Substitutions in an antibody against an anti-sigma factor antagonist

An aspartate sharing a helix with two arginines marks this site on the target, an anti-sigma factor antagonist from Nocardiopsaceae. The binder is an antibody Fv. Every structure and binding effect described here is computed rather than measured.

Target sequence: MTSDISIRRENGVAVVTPVGEMDAVTSPALAEALDEVLSEGPEGVVVAFDKVGFCDSRCIGVLVAAFRQARDLGVGLVIAEPQQQVNRLFVIAGIDQVIPIMESVGKAVSSFAEAG

Starting antibody: VH: EVQLVESGGGLVQPGGSLRLSCAASGFTVSKNIMNWVRQAPGKGLEWVGEIEQFLDFLTTHYAESVKGRFTISRDDSKNSLYLQMNSLKTEDTAVYYCARRLTRLRGRRGSNLGFDPWGQGTTVTVSS VL: DIVMTQTPLSLSVTPGQPASISCKSSQSGDEKNLIRRLNWVLQKPGQSPQRLIYEASNRLSGVPDRFSGSGSGTDFTLKISRVEAEDVGVYYCMQVGSTSTFGQGTKLEIK

This is the structural model for those sequences.
């Protein structure tokens, strides 16, 4: 059963919204969505994590790969609105030290305009 | 002062193997994106491959001309980068450079700022 | 793989005269971002390569202002407004990323 990852675009910024638990079974769909939006040359990518209740090492690997791809393409990528338990895992894994984590999607989208 | 010094070049027969070393000072290899680039006699620069560790994820990429024959590795205790070259061919004859790829974020957007520093190079000659 | 094509492959220039080097990428699909990874590299005789320009147009500290880079999409140019003897060497355009690619190089000589 394919899980739908929501993708919307706002001022050239792609907002990718996974839902539920991101693990070895569901993370490939997230990887495909991120690869798709990055190939389009967006102004930036926001991965909205407000509806993600669990993210394991496979999910973290997808986020890391997407961030490095974005960096190498000259496209910004940030994580927005992680739930508390997921954000704690991001801190333990060191994600917060390397991938920007924003408190809201709105601030994340606006941060790409500030690059000016 | 950041610096890279290659070593291990020499004369080797076709089909042979050789391992090149690259010692870094002034920065930490494991926290940086490291590359090998080569230059055949009288020819232009050719990218060989790269290695990056990002958190627990180690990634390598190779030019098609060397894929399956060359392997990039590192030794963090020696702050050094290696290039293992197997099944060498005469067209692998070149000066081999190691180099650090620089990146940055500006307003959440990434950029690739080129290679700095470069080493002085080490010469590999593959001939009968 | 991305191919970077430079023209000309060789230049012979009288001191004080301008020089221009073209670089064209085979990249498609994401060419608006190529500017963020397009670099110019100089290799002077007997030396290791060195960075000259990053992000297509930004000179490194210490690079004379007679060097300028420009371009967009897949087409980029390096110009030297007044060539000096110290400018001799081979100039490479370069697309930098997880797989990097050099142009063939342009050898600059003084007449």

Antibody residues carry H: for the heavy chain or L: for the light, numbered sequentially along each, while target residues have no prefix. At the start, H:Arg101 pairs with that aspartate, Asp72, and H:Glu52 with Arg68 and Arg71. Nearby, CDR-H2 covers a hydrophobic patch that includes Val64, Ile95 and Val98. Each variant is built from and compared with the incumbent, the best design so far.

1. H:R108V on the target: probable improvement. In CDR-H3, the arginine rests against Val78 and Phe112 without forming a salt bridge. Valine keeps both contacts and adds Ser111, suggesting that a compact, uncharged side chain suits this largely nonpolar spot. The variant becomes the incumbent.

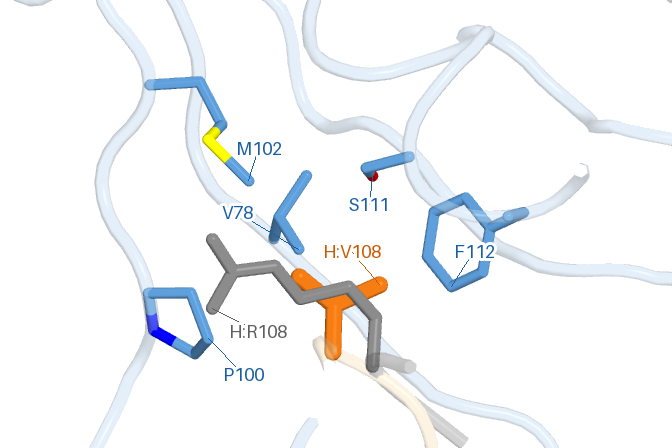
H:R108V near Val78, Ser111 and Phe112, with the old side chain gray, the new one orange and target residues blue. Throughout, dashed lines are the polar contacts of just the one model drawn; only those that persist from model to model count as bonds in the text.

2. As I read the prediction, H:F57M is a loss for binding. The CDR-H2 phenylalanine lies against Gly61 and Val64, whereas methionine reaches only Val64. A flat ring probably covers the helix surface exposed at a glycine better than a flexible chain does. H:Phe57 stays.

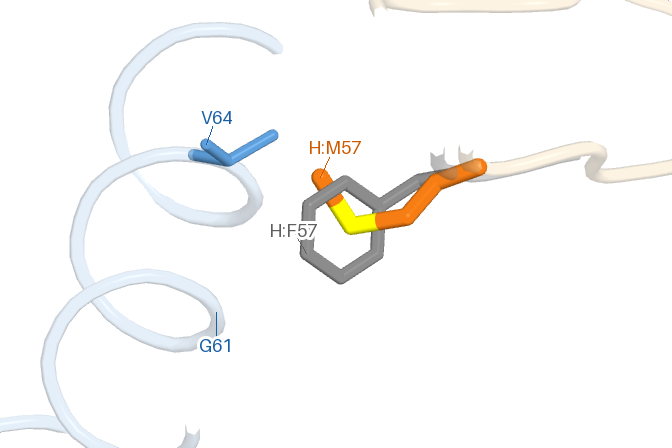
H:F57M beside Gly61 and Val64.

3. The predicted interaction between the target and the H:R101Q variant suffers badly. The CDR-H3 arginine forms a salt bridge with Asp72, despite the like charge of Arg71 close by. With neutral glutamine, the antibody cannot be placed reliably, so its contacts are unknown. The salt bridge seems to outweigh the repulsion, and the arginine is kept.

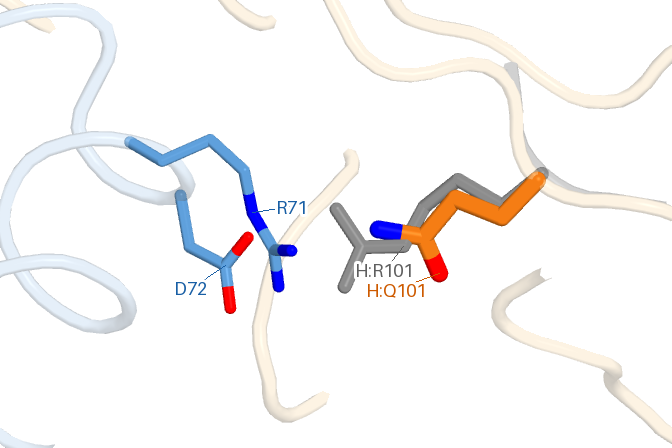
H:R101Q laid onto the incumbent's pose, with Arg71 and Asp72.

4. H:L55F + H:F57M + L:G97I on the target: probable impairment, and a large one. H:Phe55 adds Val64 to the leucine's contacts with Gly94, Ile95 and Val98, but H:Met57 has no lasting hold on the target. L:Ile97, like the glycine, only grazes Asp72. Elsewhere, L:Asn33 leaves Val75, and H:Glu50 is no longer near the like charge of Asp72. The methionine, unfavorable alone, plausibly contributes, but the others' share is unknown. None is retained.

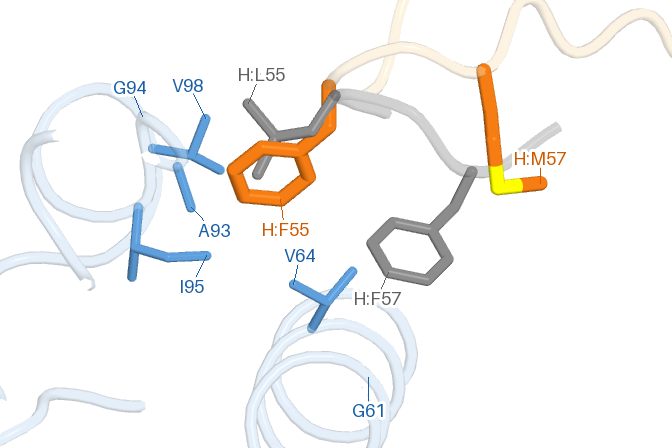
H:L55F + H:F57M among Gly61, Val64, Gly94, Ile95 and Val98.

5. The way I see it, L:N33S is a non-event for predicted binding. In CDR-L1, asparagine touches Val75, while serine rests on Leu73 and hydrogen-bonds to its backbone. One small contact apparently replaces another of similar worth, and the incumbent stands.

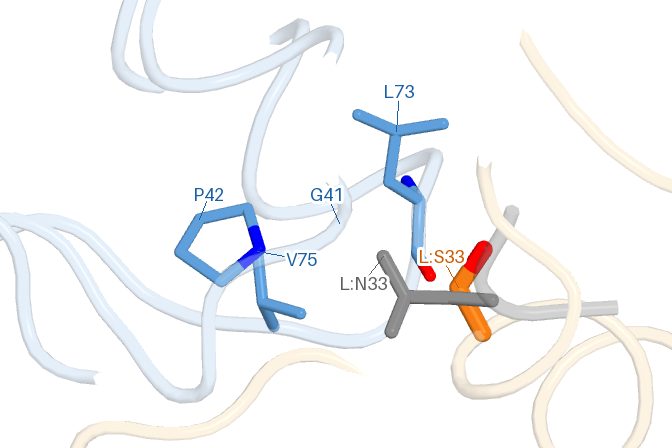
L:N33S near Leu73 and Val75.

6. The modelled interaction between the target and the H:G107R + L:N33F + L:G97Y variant suffers. H:Arg107 forms a salt bridge with Glu114, where glycine has no consistent partner. L:Phe33 extends from Val75 to Gly41 and Leu73, and L:Tyr97 turns a glancing touch on Asp72 into packing against Asp72 and Leu73. H:Glu50 also sits farther from Asp72. These seemingly helpful changes do not explain the loss, and the set is dropped.

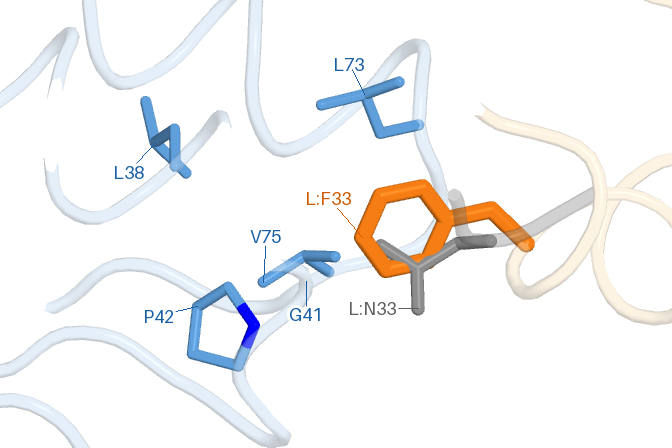
L:N33F with Gly41, Leu73 and Val75.

7. H:F54R + H:R109H + L:S98Y on the target: probable severe impairment. In the incumbent, H:Phe54 nestles among Val64, Phe67, Arg68 and Val98, H:Arg109 holds Glu43 by a salt bridge and a backbone hydrogen bond, and L:Ser98 brushes Asp72. The variant yields no trustworthy pose. A positive charge among hydrophobic residues and beside Arg68 could be costly, though the three effects cannot be separated. The incumbent remains.

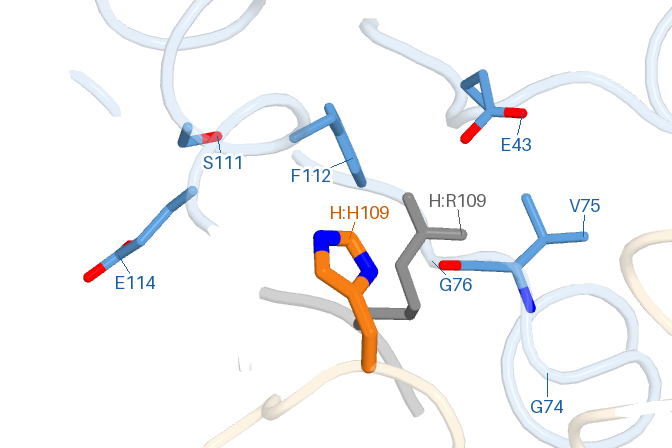
H:R109H superimposed on the incumbent's pose, with Glu43, Gly74 and Phe112.

8. To my eye, H:G110P is a gain for computed binding. The CDR-H3 glycine only skims Arg71 and the loop of Gly74, Val75 and Gly76, while proline sits snugly against them. Its ring probably fills space and may stiffen the antibody loop. Although H:Arg109 loses its salt bridge and hydrogen bond to Glu43, this variant becomes the incumbent.

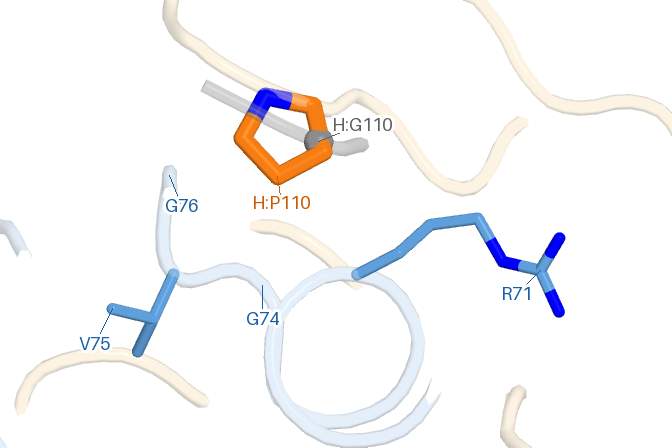
H:G110P beside Arg71, Gly74, Val75 and Gly76.

9. The predicted interaction between the target and the L:N33Q variant is essentially unaffected. The asparagine now makes only faint contact with Gly41, Leu73 and Val75. The longer glutamine presses on Gly41 and Val75 and hydrogen-bonds to the Pro42 backbone, while H:Arg109 regains its salt bridge. The cost of ordering flexible side chains may offset these additions. L:Asn33 stays.

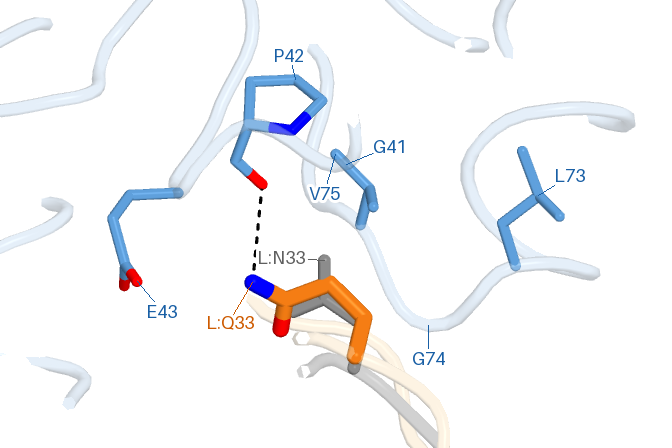
L:N33Q near Gly41, Pro42 and Val75.

10. H:P110W on the target: probable impairment. Tryptophan keeps Arg71 and Gly74 and reaches Phe67, but gives up Val75 and Gly76. The salt bridge from H:Arg109 to Glu43 returns without making up the difference. Proline's close fit or rigidity seems more useful here than bulk, so it is kept.

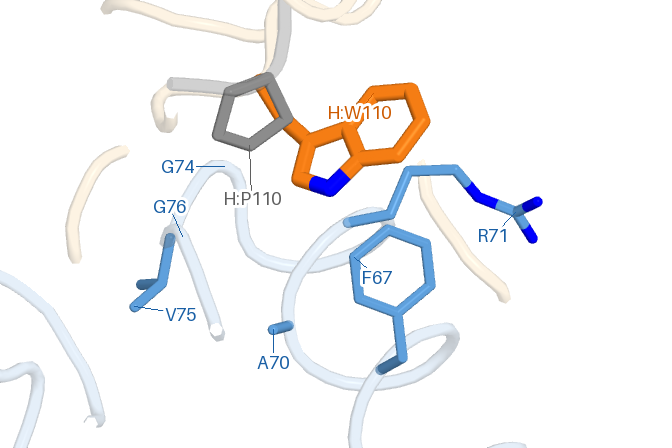
H:P110W with Phe67, Arg71, Gly74, Val75 and Gly76.

11. The way I see it, H:F54V + H:L102V + L:D30P is a gain for predicted binding. H:Val54 lets go of Phe67 but keeps Val64, Arg68 and Val98. Neither residue at H:102 engages the target steadily, and L:Pro30 lies against Ser39 and Glu40 in place of the aspartate's contact with Gly41. Around them, H:Glu50 trades its unfavorable closeness to Asp72 for a salt bridge with Arg68, which loses its hydrogen bond to H:Thr59. L:Glu31 meets Leu73, and L:Ser98 hydrogen-bonds to Asp72. Better charge pairing may explain the gain, but no single substitution can claim it. All three enter the incumbent.

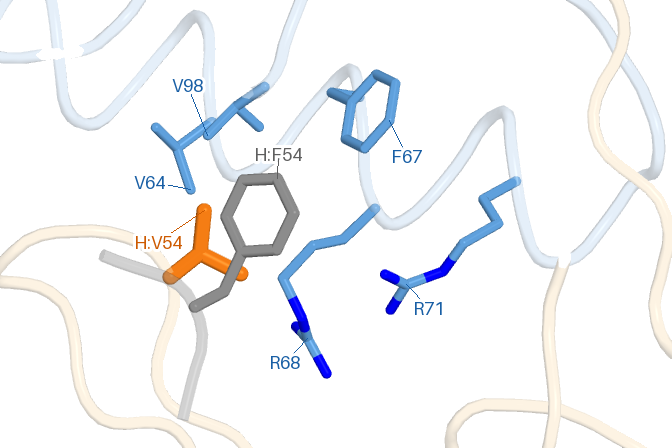
H:F54V among Val64, Phe67, Arg68 and Val98.

12. The modelled interaction between the target and the L:R36N variant is about unchanged. Both CDR-L1 side chains touch Gly74, and the hydrogen bond moves from the Gly74 backbone to that of Leu73. L:Pro30 loses Ser39 and L:Glu31 loses Leu73, at no evident cost. Either hydrogen-bond donor appears to serve, and the arginine stays.

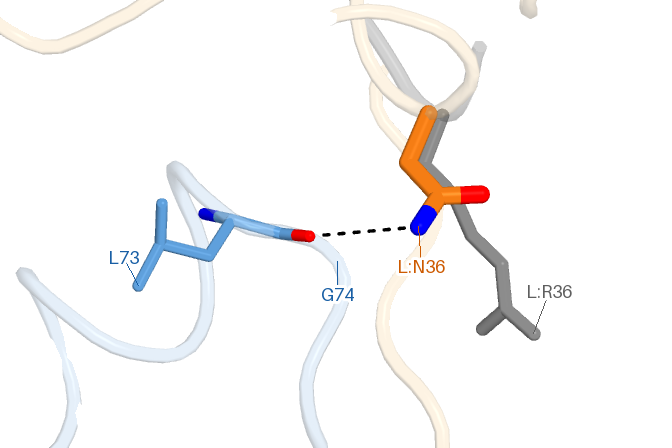
L:R36N beside Leu73 and Gly74.

13. H:E52Q + H:P110S + L:P30N on the target: probable major impairment. H:Gln52 replaces salt bridges to Arg68 and Arg71 with packing against Arg68 and hydrogen bonds to Arg71 and Asp72. H:Ser110 loses Val75 and scarcely reaches Arg71 and Gly74. L:Asn30 leaves Ser39 and Glu40 for Gly41 and the Leu38 backbone. Meanwhile H:Glu50 loses Arg68 and is again near Asp72, and H:Val54 parts from Arg68 and Val98. Lost charge pairing and looser packing probably outweigh new light-chain contacts with Asp72 and Leu73, though no one substitution is isolated. The set is rejected.

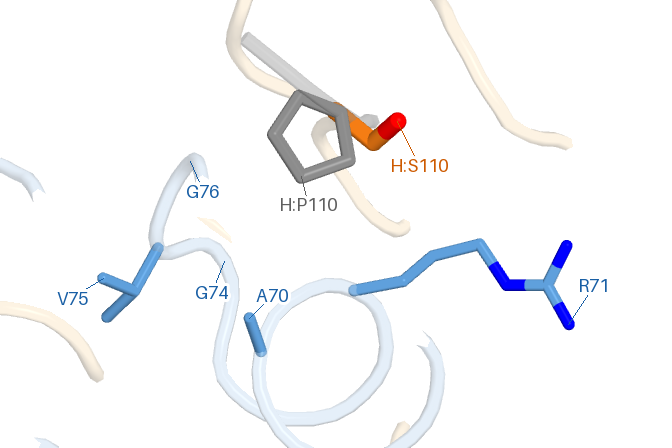
H:P110S near Arg71, Gly74 and Val75.

14. I read H:V54N as a loss for computed binding. Asparagine keeps Val64 and Arg68 but not Val98. Arg68 exchanges its salt bridge with H:Glu50 for a hydrogen bond with H:Thr59, and L:Glu31 slips off Leu73. Since the two side chains are similar in size, polarity in a hydrophobic patch is the likely problem. Valine is retained.

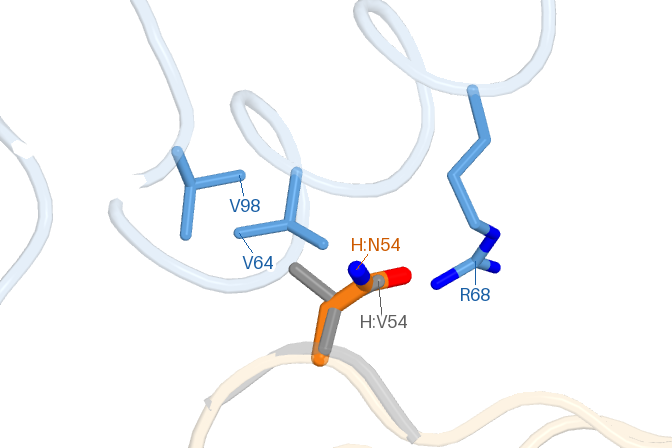
H:V54N with Val64, Arg68 and Val98.

The best design overall is variant 11, which carries H:F54V + H:L102V + H:R108V + H:G110P + L:D30P. It is predicted to bind far better than the start, with a confidently modelled interface.

Final antibody: VH: EVQLVESGGGLVQPGGSLRLSCAASGFTVSKNIMNWVRQAPGKGLEWVGEIEQVLDFLTTHYAESVKGRFTISRDDSKNSLYLQMNSLKTEDTAVYYCARRVTRLRGVRPSNLGFDPWGQGTTVTVSS VL: DIVMTQTPLSLSVTPGQPASISCKSSQSGPEKNLIRRLNWVLQKPGQSPQRLIYEASNRLSGVPDRFSGSGSGTDFTLKISRVEAEDVGVYYCMQVGSTSTFGQGTKLEIK

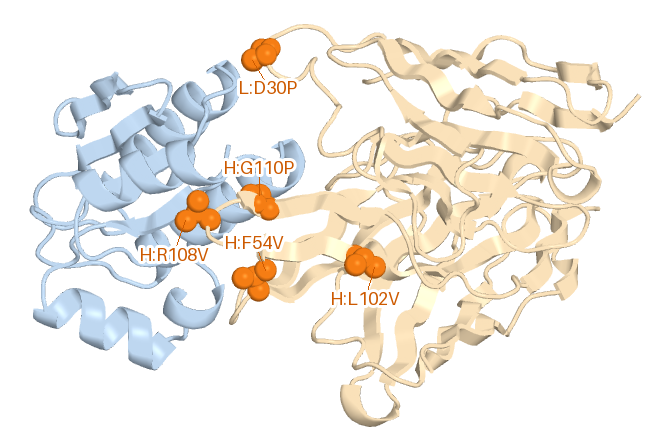
The final complex, with the target pale blue, the antibody pale orange and side chains that differ from the start as orange spheres.

For this target, the predictions favor complementary charges along the central helix: arginine at H:101 for Asp72, glutamate at H:52 for Arg68 and Arg71, and glutamate at H:50 for Arg68. Beside these, they favor a nonpolar CDR-H2, with valine at H:54, leucine at H:55 and an aromatic ring at H:57. In CDR-H3, they prefer compact side chains, valine at H:108 against Val78 and Phe112 and proline at H:110 against the Gly74 loop.

The light-chain positions L:33 and L:36 accept the polar alternatives tried with little predicted change, so an extra contact need not mean a gain. The changes the predictions disfavor are neutralizing H:Arg101, trading the ring at H:57 for a flexible chain, making H:54 polar and putting bulk at H:110.